The target is the radical SAM core domain of tRNA-2-methylthio-N(6)-dimethylallyladenosine synthase from Malacoplasma penetrans.

Target sequence: RTNNLKGFVNVMYGCDKFCTYCIVPMTRGKIRSRRKEDILDEVHQMISEGYKEVTLIGQNVNSYGIDFDNGENYLFNNLLEDVAKTGIERVRFTTSNPWNFTRSIVDTMKKYPNIMPHIHLPIQSGDETILKKMNRPMKIGDYIDLVDYIRANIPNCSITTDLIVGFPNETKEQFNKTLELYKRIEFDNAFTFIYSKRDGTVAAIIPDEIPLSEKKERLQELNEMVKTFSKK

Starting nanobody (VHH), numbered sequentially along the chain: EVQLVESGGGVVQPGGSLRLSCAASGFVSDLYNMYWYRQAAGIERELIATIDVQGRTKYVDSVKGRFTISRDNSENTMYLQMNSLRAEDTGLYYCARSLIWTEFYAYWGQGTLVTVSS

This is the structural model for those sequences.
């Protein structure tokens, strides 16, 4: 038995953000955080069963606890700390939307060596106009500042992301901003996708005039960059 | 670039069994929900089985009790065990996987053909 017993614990269901490219099977409704006691009991049970690693999972774990209305200010950094204190050998979490990734999460990661130094931090595009069309408004400078802060505070922290090429009306110049961001961050890896229209989404109403051949060329160029930085 | 490759398709008599495999390569993660789809000629692709990151499964009624989806994260492979095959199971079988946090994208395989001939 060399499976290195690894488990996943849902900490929340649903999402507090709605992206214009969402599809129905991926929509989970409003955020519903699990009670910390239930999560910690599950982690303790995993430890008693010989599990060595837990991954805390949710659509956006950074929003854990924002829906509690019981007067307790208990957010993801608090949960992450309490899970680390259980003594399980390895703690991981995913996924963290960058617009509400707090520095307190970084502080917790610094404090507990059993929290693994990897953050998946989806950005989707390096262009702010495209991000706004996705309903994911974020200033690229703020994303860069966040990554720089993470790396200054967590040595050798692996940063990974998601990237979409060919979103409707994306120009070559806007795609090049994604490449520029990739170089500036030096992502350790990325999940890359070609945009394709989904019936029933807001983005599907937008005319998709980028030829598939151009989307494929952009994806190939992006994947070559991903490959280059993955070999570091 | 994630790539999915199905295998295990073939010709089988009614009542027979096949085991499909879907191997993944590229940027590997355990954090996928995984899916099997099938497509008969002239019909839209149909989702038939799902397995989530915790191993929980769901099936459409037409295959429930006969098909079993499973995953082996150490081999980056998903399986579909198909028992008690019927002529209406004939079709092209696709595997797909989506990251648990992406609301709209899946990676797809090219498909493997299953023919149940009477």
């Amino acid at each position: 038995r060399t499976n290195n017993l690894k488990g996943f614990v849902n900490v929340m269901y649903g999402c507090d953000k709605f992206c214009t490219y969402c599809i129905v099977p991926m929509t989970r409704g409003k955020i519903r955080s699990r009670r910390k006691e239930d999560i910690l009991d599950e982690v303790h049970q995993m430890i008693s069963e010989g599990y060595k690693e837990v991954t805390l999972i949710g659509q956006n774990v950074n929003s854990y606890g924002i829906d509690f209305d019981n007067g307790e200010n208990y957010l993801f950094n608090n949960l992450l700390e309490d899970v680390a204190k259980t003594g399980i050998e390895r703690v991981r979490f995913t996924t963290s939307n960058p617009w509400n990734f707090t520095r307190s999460i970084v502080d917790t990661m610094k404090k507990y060596p059993n929290i693994m130094p990897h953050i998946h931090l989806p950005i989707q595009s390096g262009d702010e106009t495209i991000l706004k069309k996705m309903n994911r408004p974020m200033k690229i400078g703020d994303y860069i500042d966040l990554v720089d802060y993470i790396r200054a505070n967590i040595p050798n922290c692996s940063i990974t992301t998601d990237l979409i090429v060919g979103f409707p009306n994306e120009t070559k110049e806007q795609f090049n901003k994604t490449l520029e961001l990739y170089k500036r961050i030096e992502f350790d890896n990325a999940f890359t996708f070609i945009y394709s229209k989904r019936d029933g989404t807001v983005a599907a109403i937008i005319p998709d005039e980028i030829p598939l051949s151009e989307k494929k060329e952009r994806l190939q160029e992006l994947n070559e960059m991903v490959k280059t930085f993955s070999k570091k | 670039e994630v790539q999915l490759v199905e295998s295990g398709g073939g010709v089988v008599q009614p009542g027979g069994s096949l085991r499909l495999s879907c191997a993944a390569s590229g940027f590997v993660s355990d954090l996928y929900n995984m899916y099997w789809y099938r497509q008969a000629a002239g019909i839209e692709r149909e989702l038939i089985a799902t397995i989530d990151v915790q191993g929980r499964t769901k099936y459409v009624d037409s295959v429930k009790g006969r098909f079993t989806i499973s995953r082996d994260n150490s081999e980056n492979t998903m399986y579909l065990q198909m028992n008690s095959l019927r002529a209406e199971d004939t079709g092209l079988y696709y595997c797909a996987r989506s990251l648990i946090w992406t609301e709209f994208y899946a990676y797809w395989g090219q498909g493997t053909l299953v023919t149940v001939s009477s």

All structures and outcomes here are computed, so each verdict reflects a predicted interface rather than a measured affinity.

## Variant 1: Y32->F and E103->P

With Y32->F in CDR1 and E103->P in CDR3, predicted binding is improved. Binder Y32 only grazes target F191, whereas F32, lacking the hydroxyl, packs against it. Proline gives up the main-chain hydrogen bond from binder E103 to target I23 and just brushes target Q59, while binder W101 stops packing against target D162. Better aromatic packing or a stiffer loop could outweigh these losses, but neither edit is tested alone. Both are carried forward in the parent sequence, the best design so far.

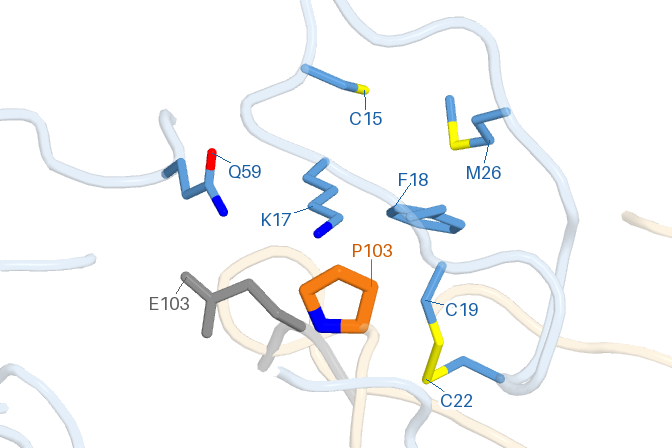
E103->P is shown with the old side chain in gray, the new one in orange and target residues, including C22, M26 and Q59, in blue. These views use one predicted model apiece and draw its polar contacts as dashes; a bond that most other predictions lack is treated as absent in the text.

## Variant 2: D30->V and P103->Y

The edits D30->V in CDR1 and P103->Y in CDR3 leave predicted binding essentially unchanged. Valine rests against target F8, as aspartate does. Binder Y103 reaches target C22, V24 and Q59 and restores the backbone bond to I23. The nanobody also shifts, gaining contacts elsewhere but separating binder F27 from target A190, binder L31 from target T94 and binder F104 from target C22. Gains and losses appear to cancel, and neither edit is kept.

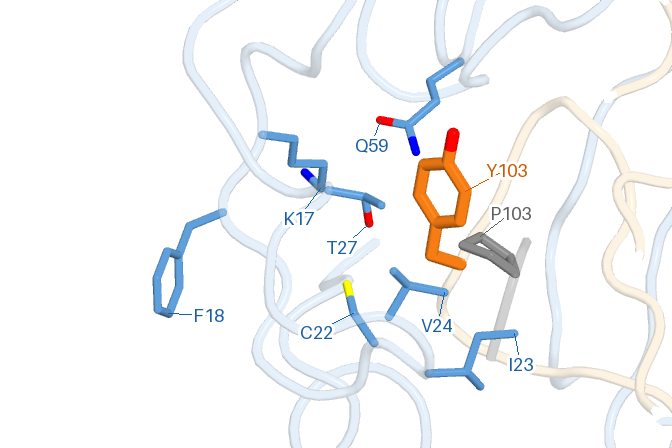
P103->Y is shown beside target C22, I23, V24 and Q59.

## Variant 3: Y35->F and V53->T

Combining Y35->F in CDR1 with V53->T in CDR2 reduces predicted binding. Binder position 35 has no consistent contact with the target in either form. Binder V53 lightly touches target F8 and I57, and the similarly sized threonine loses even that. A hydroxyl may suit this nonpolar patch poorly, or Y35 may help support the binder's own loops. Such small contact changes do not settle the cause, and the parent sequence stands.

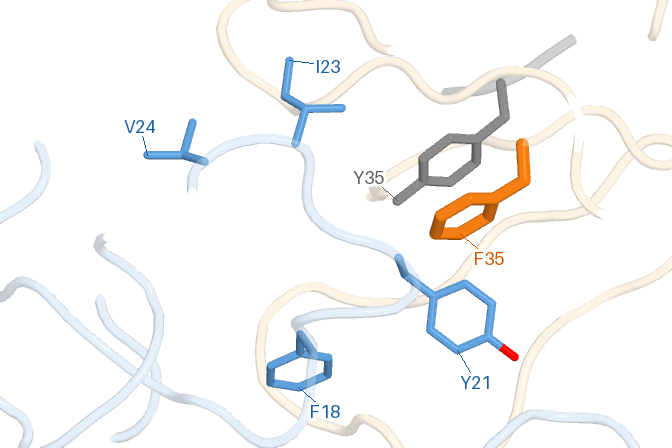
Y35->F is drawn with target F18, Y21, I23 and V24.

## Variant 4: L99->Y and P103->L

After the CDR3 edits L99->Y and P103->L, predicted binding is sharply reduced. Binder L99 lies against target F191 and F193. The larger tyrosine keeps F191 but leaves F193, meeting target H120 and hydrogen bonding to T94. Binder L103 contacts target M26 in place of the proline's light touch on Q59. The pose moves, and binder W101 loses its hydrogen bond to target D162, suggesting that the new contacts come at the cost of a well-seated loop. Both edits are dropped.

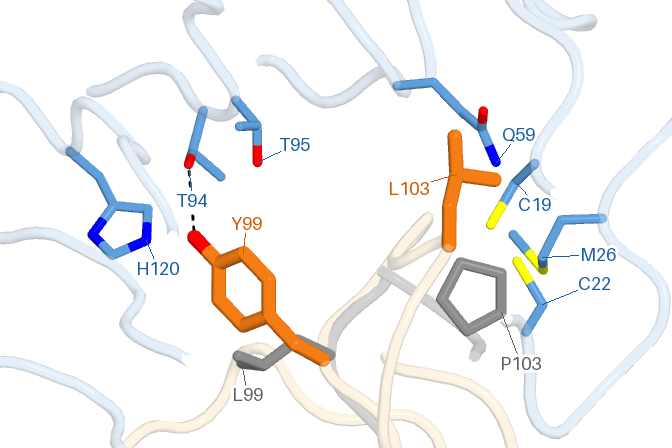
L99->Y and P103->L appear with target M26, Q59, T94 and H120.

## Variant 5: Y105->R and Y107->W

This variant carries Y105->R and Y107->W in CDR3, and predicted binding is about the same. The long arginine chain preserves packing with target I164 and F193 and adds a hydrogen bond to Q124. Tryptophan loses the tyrosine's bond to the backbone of target T192 but covers F191 as well as F193. Binder P103 also gains contact with target C22 and I23. These additions may offset the lost bond, but the edits are not adopted.

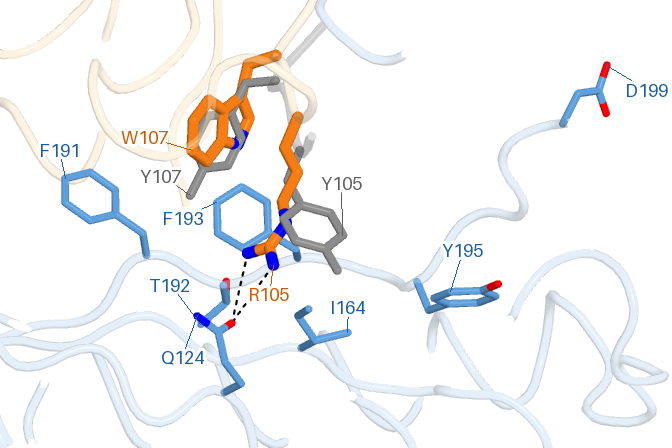
Y105->R and Y107->W are shown with target Q124, I164, F191, T192 and F193.

## Variant 6: L31->D

On its own, L31->D in CDR1 greatly reduces predicted binding. Leucine packs against target F8 and T94, while aspartate scarcely reaches F8. The likely cost is lost hydrophobic packing, together with a charge placed beside an aromatic surface that offers little in exchange for its water. New contacts from binder L47, Q54 and P103 do not compensate, so L31 stays.

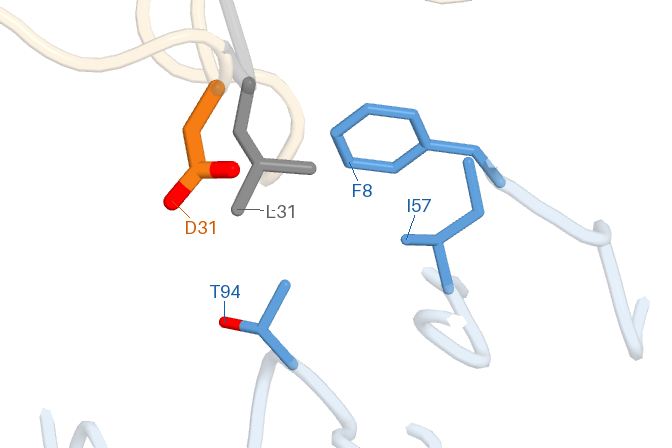
L31->D is drawn beside target F8, I57 and T94.

## Variant 7: W101->H

With W101->H in CDR3, predicted binding holds steady. Tryptophan fills a site lined by target Q59, T94, T95, H120 and F191 and hydrogen bonds to D162. Histidine packs only against H120, but hydrogen bonds to both H120 and D162, and binder T102 now bonds to target D162 too. Polar contacts seem able to replace some of the larger ring's packing. The parent sequence keeps W101.

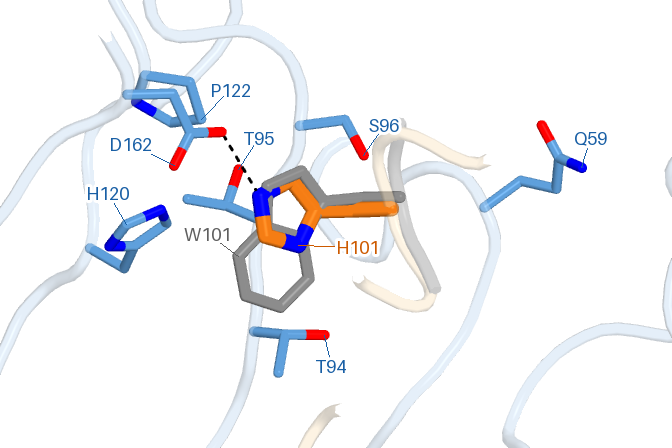
W101->H is shown among target Q59, T94, T95, H120 and D162.

## Variant 8: S29->T and W101->F

When S29->T in CDR1 accompanies W101->F in CDR3, predicted binding is severely reduced. In the parent sequence, binder S29 touches target F191 and binder W101 bonds to target D162. The variant cannot be placed reliably on the target, so its contacts are unknown. Unlike tryptophan and histidine, phenylalanine has no ring NH to offer D162, which is a plausible cause. Crowding by the branched threonine is also possible, and neither edit is retained.

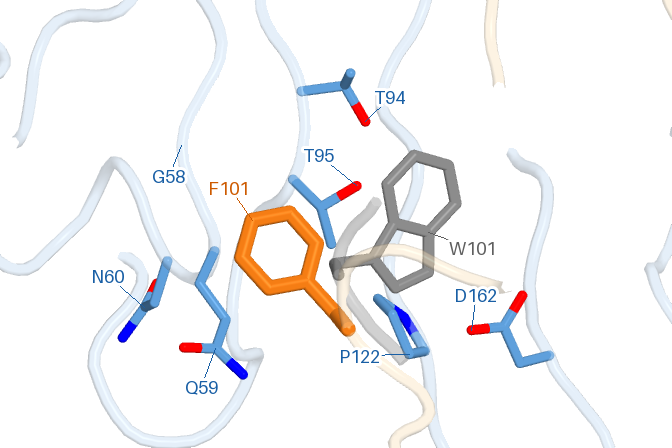
W101->F is overlaid on the parent sequence's pose, near target Q59, T94, T95 and D162.

## Variant 9: F27->G and V53->M

For F27->G in CDR1 with V53->M in CDR2, predicted binding is reduced. Binder F27 spans target T160, N189, A190 and F191, and glycine holds none of these contacts. Methionine packs against target F8 more fully than valine, and binder P103 and Y105 gain hydrogen bonds, although binder L31 loses target T94. Removal of the F27 ring is the likelier cause, but the pairing leaves this unproven. Both edits are set aside.

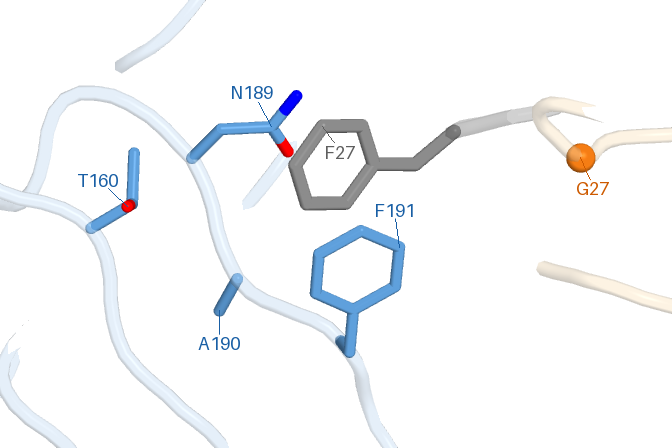
F27->G appears with target T160, N189, A190 and F191.

## Variant 10: Y107->K

The CDR3 edit Y107->K reduces predicted binding by a wide margin. Tyrosine packs against target F193 and hydrogen bonds to the backbone of T192. With lysine, no dependable arrangement of the complex emerges. A flexible, charged chain is probably a poor substitute for a ring on this aromatic surface, and Y107 remains.

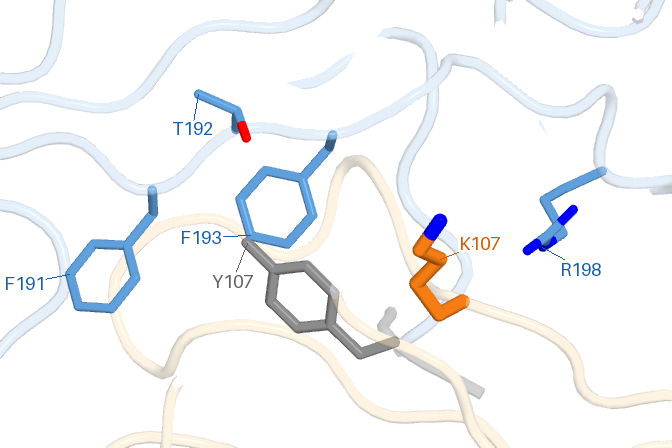
Y107->K is shown with target F191, T192, F193 and R198.

## Variant 11: F27->N and W101->H

Pairing F27->N in CDR1 with W101->H in CDR3 leaves predicted binding effectively unchanged. Asparagine still touches target F191 and hydrogen bonds to N189 and the backbone of A190. Histidine again bonds to target H120 and D162, and here also packs against T95 and F191. Since W101->H alone is neutral, asparagine appears to be a fair replacement for F27, using polar groups that glycine cannot reach. The parent sequence stays as it is.

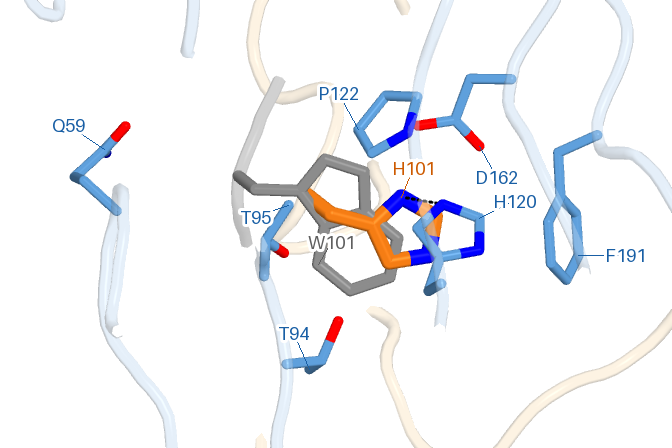
W101->H is drawn with target T95, H120, D162 and F191.

## Variant 12: Y107->V

With Y107->V in CDR3, predicted binding is reduced. Valine keeps contact with target F193, but its side chain cannot bond to the backbone of T192. Added packing between binder W101 and target D162 does not make up the difference. The penalty is milder than with lysine, suggesting that nonpolar contact supplies part of what tyrosine offers and that ring size or the hydroxyl supplies the rest. The edit is discarded.

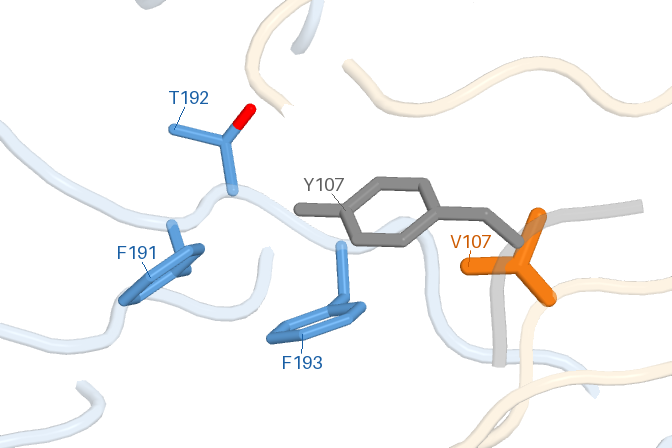
Y107->V is shown beside target F191, T192 and F193.

## Variant 13: Q54->L and F104->D

Together, Q54->L in CDR2 and F104->D in CDR3 make no appreciable difference to predicted binding. Binder position 54 trades a hydrogen bond with target N10 for packing against F8. Binder position 104 makes the opposite kind of trade, leaving target C22 and bonding through its backbone to R198. Binder W101 also gains packing with target D162. The edits may each be neutral or may cancel, and the pair is not carried forward.

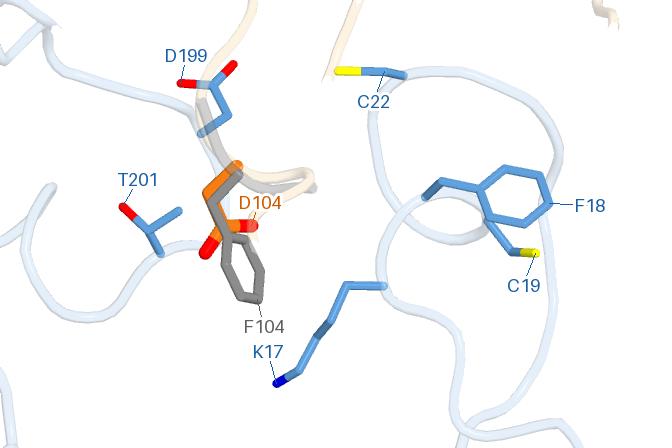
F104->D appears with target K17, F18, C22 and D199.

## Variant 14: D30->A

The single edit D30->A in CDR1 strongly reduces predicted binding. Aspartate lies against target F8, while the alanine variant yields no trustworthy pose to inspect. Valine is tolerated here in variant 2, albeit alongside another edit, so lost charge is an incomplete explanation. Alanine may be too small to maintain the contact or the loop's shape. The parent sequence retains D30.

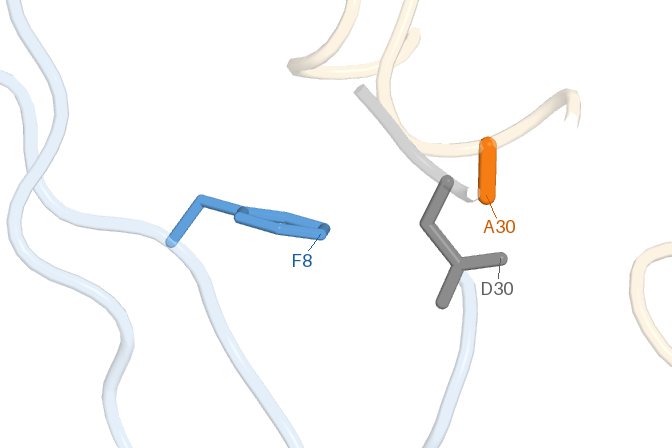
D30->A is overlaid on the parent sequence's pose, next to target F8.

## Variant 15: V53->I and F104->D

With V53->I in CDR2 and F104->D in CDR3, predicted binding is improved. Isoleucine, one carbon larger than valine, turns a glancing contact with target F8 into packing. Binder D104 gives up target C22 and only skims K17, Y21 and R198, while binder L99 loses target F193. Because F104->D also occurs in neutral variant 13, isoleucine is the more likely source of the gain, though it is not tested alone and the nearby positive charges may favor aspartate. Both edits enter the parent sequence.

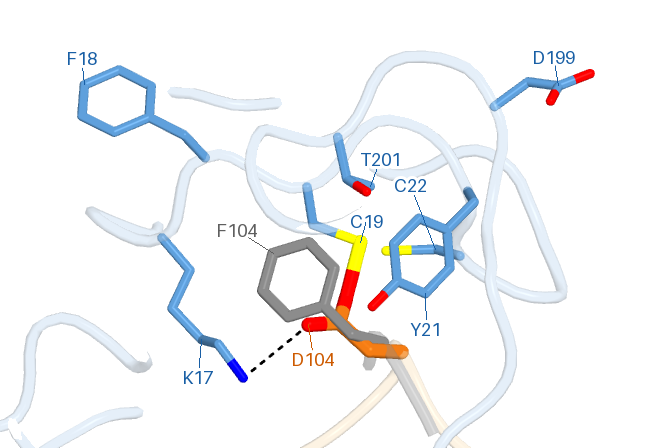
F104->D is drawn with target K17, F18, Y21 and C22.

## Variant 16: A106->K

Adding A106->K in CDR3 improves predicted binding. Alanine makes marginal contact with target F193, and lysine has no persistent partner on the target. The nanobody repositions, however: binder P103 packs against target V24, and binder D104 packs against target I23 and hydrogen bonds to its backbone. Binder Y105 loses target I164. The benefit therefore seems indirect, perhaps arising from how CDR3 sits, and the edit is kept.

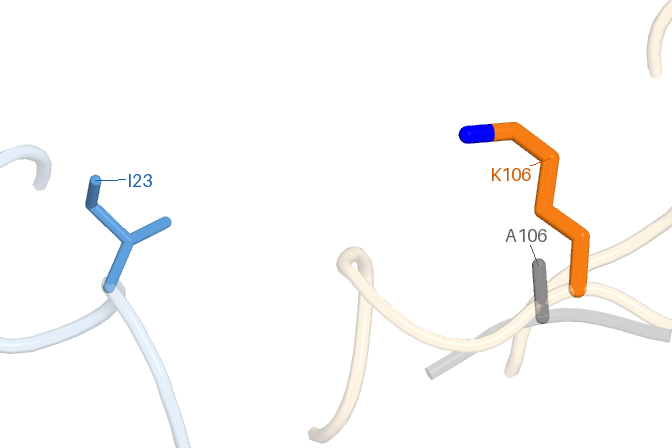
A106->K is shown with target I23.

## Resulting design

Variant 16 is the best overall, carrying Y32->F, V53->I, E103->P, F104->D and A106->K. Its predicted binding is greatly improved over the start, and its interface is modelled with confidence.

Final sequence: EVQLVESGGGVVQPGGSLRLSCAASGFVSDLFNMYWYRQAAGIERELIATIDIQGRTKYVDSVKGRFTISRDNSENTMYLQMNSLRAEDTGLYYCARSLIWTPDYKYWGQGTLVTVSS

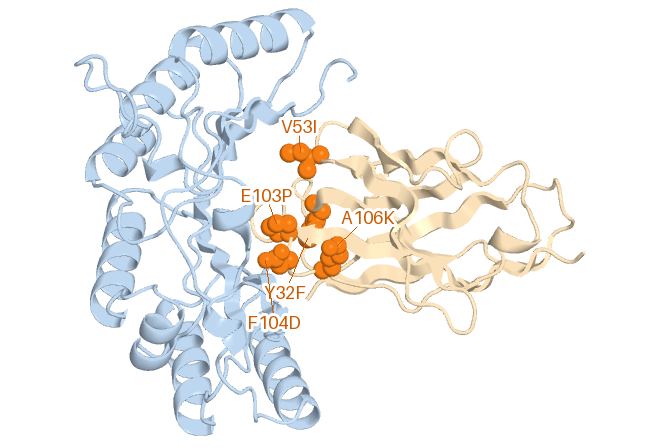
The whole final complex is shown with the target in pale blue, the binder in pale orange and side chains that differ from the start as orange spheres.

## What the predictions favor

Around target F191 and F193, the predictions favor aromatic and hydrophobic cover, supplied by binder F27, F32, L99, Y105 and Y107. Binder position 107 does best with a large ring: tyrosine also bonds to the target backbone, tryptophan is tolerated alongside R105, and valine and especially lysine are disfavored. Binder position 27 accepts phenylalanine or a hydrogen-bonding asparagine, whereas the variant with glycine falls behind.

At target D162 and H120, the preference appears to be for a ring that can donate a hydrogen bond, either tryptophan or histidine at binder position 101. At target F8, the favored arrangement is leucine at binder position 31, isoleucine at 53 and something larger than alanine at 30. Binder P103 and D104 engage the target loops around I23 and R198, apparently helped indirectly by binder K106.

The clearest things to avoid in the binder are aspartate at 31, alanine at 30 and lysine at 107, along with the pairs L99->Y with P103->L and S29->T with W101->F. Extra contacts bring no predicted benefit in variants that pull binder L31 away from target T94 or break the bond between binder position 101 and target D162.